# Recognition of the terminase small subunit by a nanobody

A helical protein surface poses a problem of mixed chemistry. Its nonpolar side chains lie among charged and amide groups, and a partner must cover the former while compensating the latter for any water it displaces. Here that surface belongs to the terminase small subunit, and the binder is a 116-residue nanobody. All structures and binding outcomes below are computer predictions rather than measurements.

Target sequence: MSTDLFEIAAREKFRFDSPKGLLGVEELFDLPLTSTVAGKANLNDIAVDLFKQIKDLDNISFVTPKKVDPSIGQRLDIVKRVIEIKQAENAAKLKTAQDKETLRILDEAIAAKKSEKIAGTSLEDLEAQRAALLSGGASA

Starting nanobody: QLQLVESGGGLVQAGGSMRLSCAASGSISNDYMGWHRQAPGKQRELVAAIFDIITYYDDSVKGRFTISRDNTKNTVYLQMNSLKVEDTAVYYCARLDFYPGSRRYWGQGTQVTVSS

Numbering runs sequentially along each chain, following no antibody convention. Each mutant is compared with the parent sequence, meaning the best design so far.

(1) Under p.Ile54Val/p.Arg104Tyr, predicted binding to the target is worse. The mutations shorten a side chain in CDR2, the second binding loop, and replace a CDR3 cation with a phenol. Neither parent nor mutant has a reliable modelled pose, so contacts cannot explain the result.

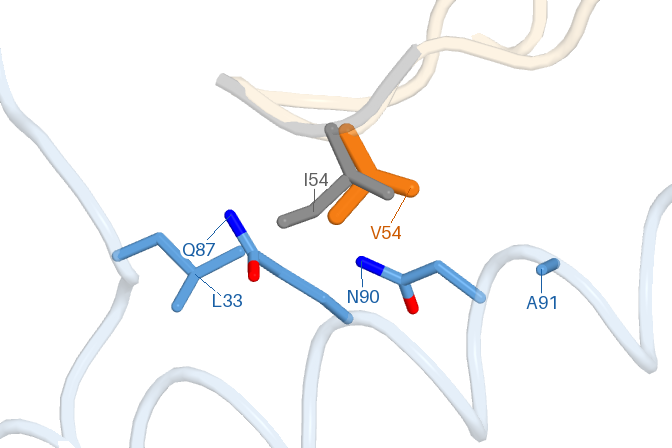
The p.Ile54Val site near target Leu33, Gln87 and Asn90, parent superposed on mutant, with the old side chain gray, the new one orange and target residues blue. Throughout, dashed lines are the polar contacts of just the one model drawn; some don't hold up in repeat predictions, and the text doesn't count them.

(2) The p.Ser102Ile mutant is predicted to bind less well. A small hydroxyl side chain in CDR3 becomes a branched hydrocarbon. The nanobody's placement remains uncertain, leaving the cause unknown.

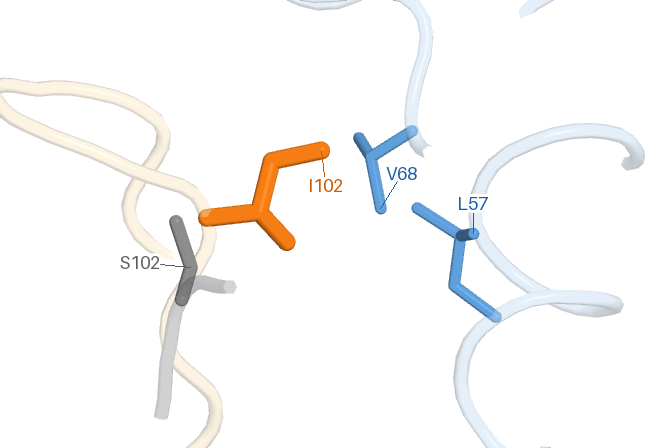
The p.Ser102Ile site with target Leu57 and Val68, parent superposed on mutant.

(3) For p.Phe98Leu/p.Tyr99Pro, the computed binding outlook is negative. CDR3 gives up two adjacent aromatic rings, and proline restricts its backbone. Without a dependable pose, neither change can be tied to a contact.

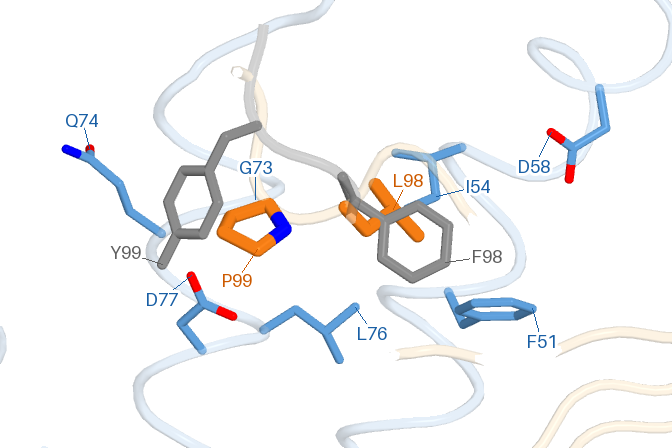
The p.Phe98Leu/p.Tyr99Pro sites with target Phe51, Ile54, Leu76 and Asp77.

(4) Under p.Ser102Ile/p.Arg104Tyr, modelled binding is weaker. Both mutations make CDR3 more hydrophobic, and the second removes a charge. Again no trustworthy interface is available to interpret.

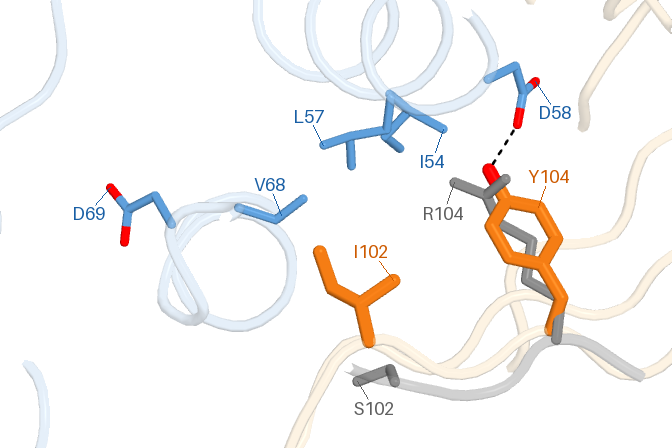
The p.Ser102Ile/p.Arg104Tyr sites with target Leu57, Asp58 and Val68, parent superposed on mutant.

(5) The p.Phe98Leu/p.Arg104Phe mutant is expected to bind worse. CDR3 loses a phenyl ring at one position and acquires one in place of arginine. The complex is still poorly defined, and the two effects cannot be separated.

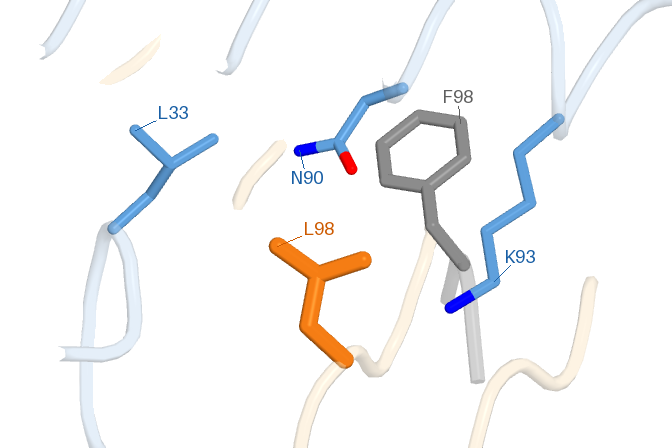
The p.Phe98Leu site with target Leu33, Asn90 and Lys93, parent superposed on mutant.

(6) For p.Phe51Trp/p.Tyr99Gly, the predicted effect on binding is unfavorable. A CDR2 aromatic side chain grows, while a CDR3 tyrosine yields to flexible glycine. No contacts can be assigned with confidence, and the starting nanobody remains the parent sequence.

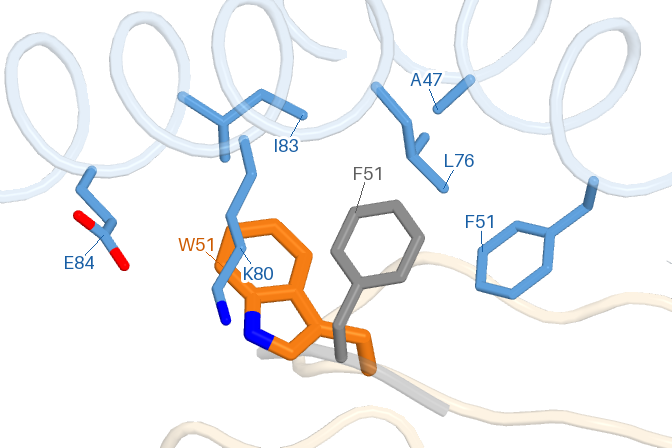
The p.Phe51Trp site with target Ala47, Phe51, Leu76 and Lys80.

(7) Under p.Asn30Thr/p.Asp52Ser, predicted binding is far better. The nanobody now takes a defined position on the target helices. Its Thr30, in CDR1, makes a backbone hydrogen bond to target Lys80, and its Ser52, in CDR2, hydrogen-bonds to target Gln87. A neutral hydroxyl is cheaper to desolvate than a carboxylate, and removing the charge may also relieve repulsion from target Glu84. Threonine, branched close to the backbone, may help shape CDR1. Neither mutation is tested alone, so the gain belongs to the pair, and both enter the parent sequence.

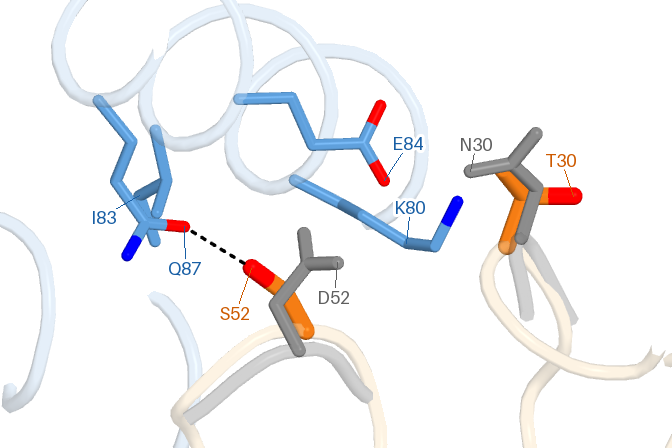
The p.Asn30Thr/p.Asp52Ser sites with target Lys80, Ile83, Glu84 and Gln87.

(8) The p.Tyr32Phe/p.Tyr56Arg mutant is predicted to bind far worse, and the defined pose is lost. In the parent, CDR1 Tyr32 rests against target Leu76 and Lys80 and hydrogen-bonds to target Asp77, while CDR2 Tyr56 lies against target Phe51, Lys52 and Lys55. Phenylalanine lacks the hydroxyl suited to a carboxylate, and arginine would bring positive charge toward two lysines. Either could account for the decline.

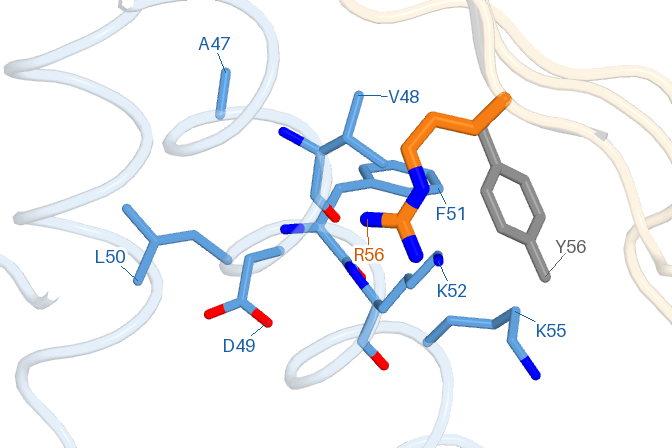
The p.Tyr56Arg site with target Phe51, Lys52 and Lys55, mutant superposed on parent.

(9) For p.Phe98Leu/p.Tyr99Pro, now made in the new parent sequence, the computed binding outlook is strongly negative. Binder Phe98 ordinarily covers the nonpolar patch of target Phe51, Ile54 and Leu76, and binder Tyr99 hydrogen-bonds to target Asp77. The mutant has no reliable placement. Proline cannot donate that bond and may distort the loop, although this pair alone does not show which mutation matters.

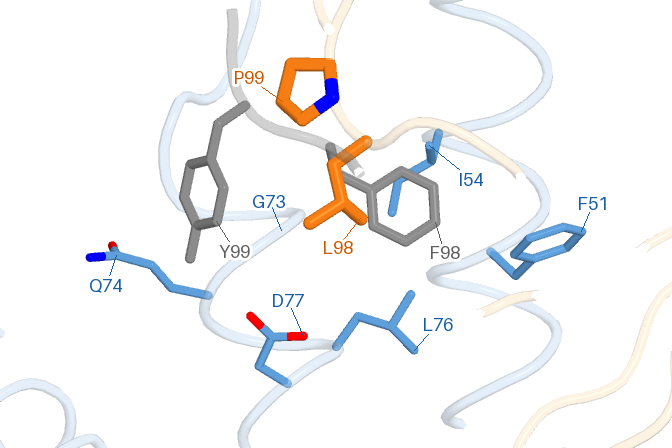
The p.Phe98Leu/p.Tyr99Pro sites with target Phe51, Ile54, Leu76 and Asp77.

(10) Under p.Arg104Tyr alone, modelled binding is far weaker and the pose becomes uncertain. Binder Arg104 has no persistent target contact in the parent, so direct contacts do not explain the loss. Longer-range attraction to target Asp58, or a role in shaping CDR3, is possible.

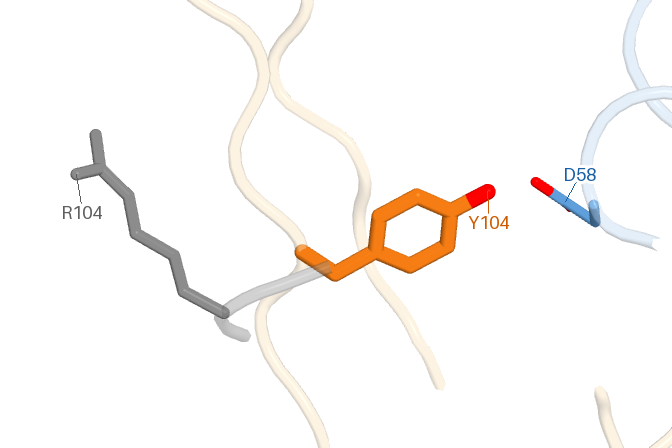
The p.Arg104Tyr site with target Asp58, mutant superposed on parent.

(11) The p.Tyr56Ala mutant is expected to bind worse. Alanine still touches target Phe51 but no longer reaches target Lys52 or Lys55. Elsewhere, binder Ile54 gains contact with target Ala47, and binder Asp58 forms a salt bridge with target Lys55. These additions do not make up the deficit, which suggests that the tyrosine is valuable as a broad surface against the lysines' hydrocarbon stems.

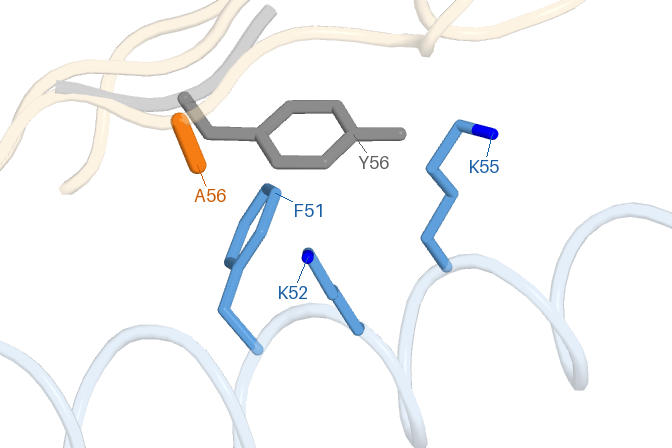
The p.Tyr56Ala site with target Phe51, Lys52 and Lys55.

(12) For p.Phe98Leu/p.Arg103Lys, the predicted binding outlook is roughly neutral. Binder Leu98 keeps target Ile54 and Leu76 but loses target Phe51, while binder Tyr99 settles against target Gly73 and hydrogen-bonds to its backbone. Binder position 103 stays cationic, with no lasting target contact before or after. The tolerance of leucine here points to proline as the likelier liability in mutant 9. The parent sequence is kept.

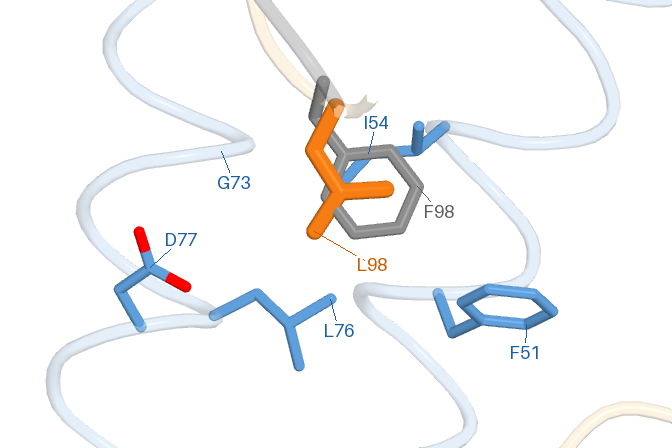
The p.Phe98Leu site with target Phe51, Ile54, Gly73 and Leu76.

(13) Under p.Tyr32Leu/p.Ile53Ser, computed binding is far worse, with no dependable pose. Leucine offers neither the flat ring that meets target Leu76 and Lys80 nor the hydroxyl for target Asp77. In CDR2, serine removes most of the hydrocarbon that binder Ile53 sets against target Ile83 and Gln87. Both losses plausibly contribute, in unknown proportion.

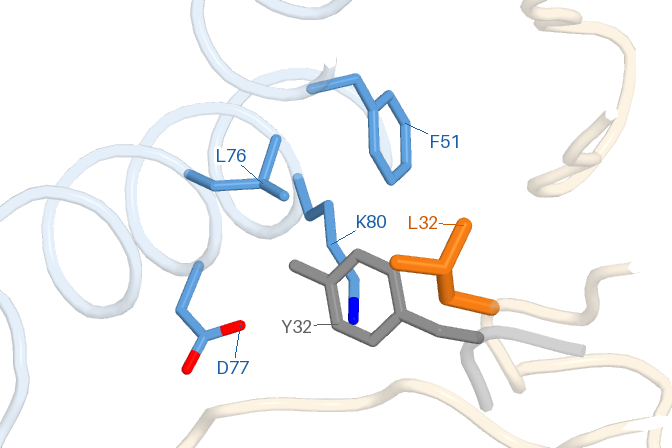
The p.Tyr32Leu site with target Phe51, Leu76, Asp77 and Lys80.

(14) The p.Ile54Lys/p.Tyr56Asp mutant is predicted to bind much more weakly, and its placement is unresolved. In the parent, binder Ile54 touches target Asn44 and Ile83, and binder Tyr56 spans target Phe51, Lys52 and Lys55. Both positions become charged. Aspartate could in principle pair with the lysines, but lost packing and the cost of desolvating two charges probably outweigh any attraction.

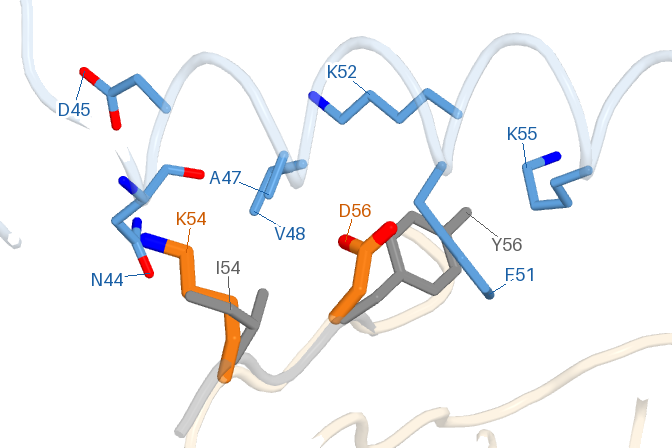
The p.Ile54Lys/p.Tyr56Asp sites with target Asn44, Phe51, Lys52 and Lys55, mutant superposed on parent.

(15) For p.Leu96Met/p.Phe98Leu, the modelled effect on binding is about neutral. Methionine at CDR3 position 96 preserves leucine's contact with target Phe51. Binder Leu98 again holds target Ile54 and Leu76 while releasing target Phe51. This patch appears to accept nonpolar side chains of more than one shape. Neither mutation is carried forward.

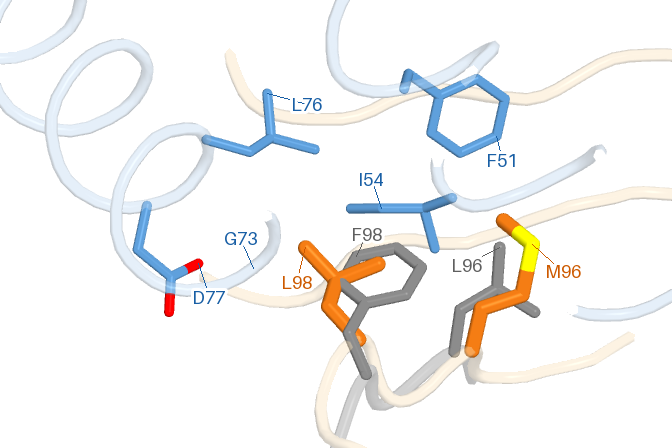
The p.Leu96Met/p.Phe98Leu sites with target Phe51, Ile54 and Leu76.

(16) Under p.Ile54Arg/p.Tyr56Phe, predicted binding is far worse, and the complex loses definition. Phenylalanine retains a ring for target Phe51, Lys52 and Lys55, whereas arginine puts a long cation where isoleucine meets target Asn44 and Ile83. Together with mutant 14, this suggests that positive charge suits binder position 54 poorly, though a cost from the missing tyrosine hydroxyl cannot be excluded.

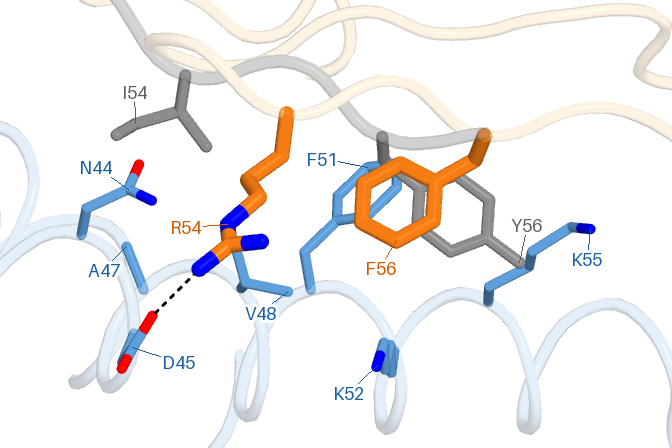
The p.Ile54Arg/p.Tyr56Phe sites with target Asn44, Ala47, Phe51 and Lys55, mutant superposed on parent.

(17) The p.Thr30Ile/p.Tyr56Arg mutant is expected to bind far less well, and it cannot be placed reliably. Isoleucine could in principle keep the backbone hydrogen bond from binder position 30 to target Lys80, but it is bulkier and less polar than threonine. Arginine again replaces the ring beside target Phe51, Lys52 and Lys55. Charge repulsion would fit both this result and mutant 8, although neither isolates it.

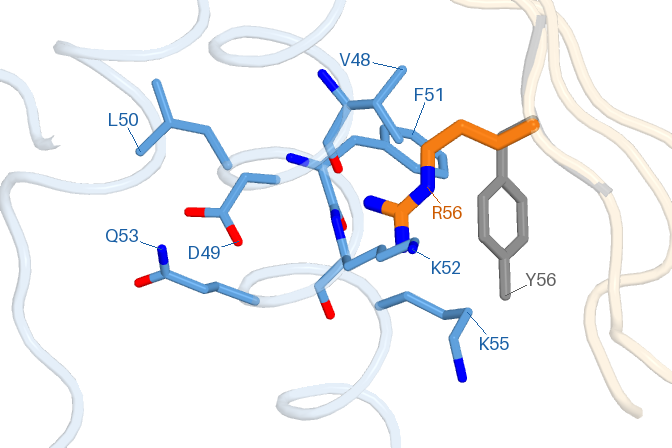
The p.Tyr56Arg site with target Val48, Phe51, Lys52 and Lys55, mutant superposed on parent.

(18) For p.Ile54Val, the computed binding outlook is positive. Valine, one carbon smaller, keeps the contact with target Asn44 and exchanges target Ile83 for target Ala47. Binder Phe51 also gains contact with that alanine, suggesting that CDR2 seats more closely against the helix. The same mutation appears in mutant 1, but there it accompanies p.Arg104Tyr in a parent with no settled pose. This time it is carried forward.

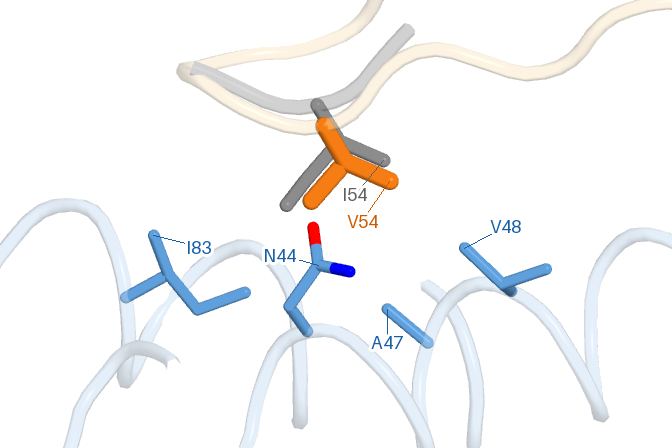
The p.Ile54Val site with target Asn44, Ala47, Val48 and Ile83.

The best design overall is p.Asn30Thr/p.Asp52Ser/p.Ile54Val. It is predicted to bind far better than the starting nanobody, and its interface is modelled with moderate confidence.

Final sequence: QLQLVESGGGLVQAGGSMRLSCAASGSISTDYMGWHRQAPGKQRELVAAIFSIVTYYDDSVKGRFTISRDNTKNTVYLQMNSLKVEDTAVYYCARLDFYPGSRRYWGQGTQVTVSS

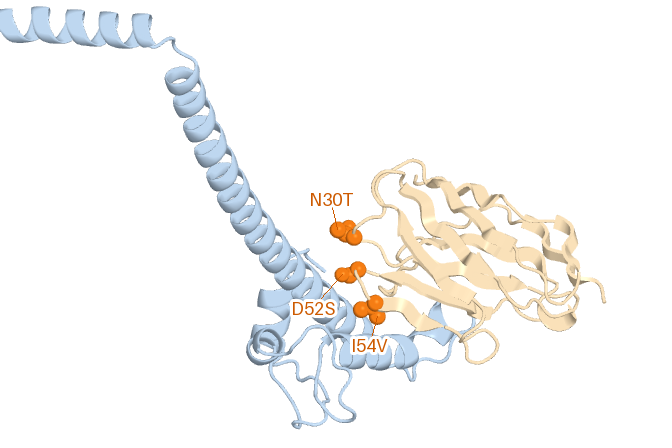
The whole final complex, with the target pale blue, the binder pale orange and the side chains changed by p.Asn30Thr/p.Asp52Ser/p.Ile54Val as orange spheres.

The predictions favor a binder that surrounds target Phe51 with nonpolar surface, supplied here by binder Leu46, Ala49, Phe51, Tyr56, Leu96 and Phe98. Binder positions 96 and 98 tolerate conservative hydrophobic replacements, while position 56 does best with tyrosine, which also reaches target Lys52 and Lys55. Nearby, aliphatic side chains are favored: binder Ile53 against target Leu33, Ile83 and Gln87, and the compact Val54 against target Asn44 and Ala47.

Around this core, the predictions favor matched polar groups. Binder Tyr32 and Tyr99 hydrogen-bond to target Asp77, and in the final model target Asp58 receives a hydrogen bond from the binder's framework His36 and a salt bridge from its Arg104. The small, neutral pair of binder Thr30 and Ser52 brings the largest predicted gain, although the serine's bond to target Gln87 is not evident in the final model.

The clearest changes to avoid are trimming binder Tyr56 to alanine and replacing binder Arg104 with tyrosine, since each lowers predicted binding on its own. On the weaker evidence of paired mutations, the predictions also disfavor charged side chains at binder positions 54 and 56, serine at 53, and loss of the tyrosines at 32 and 99.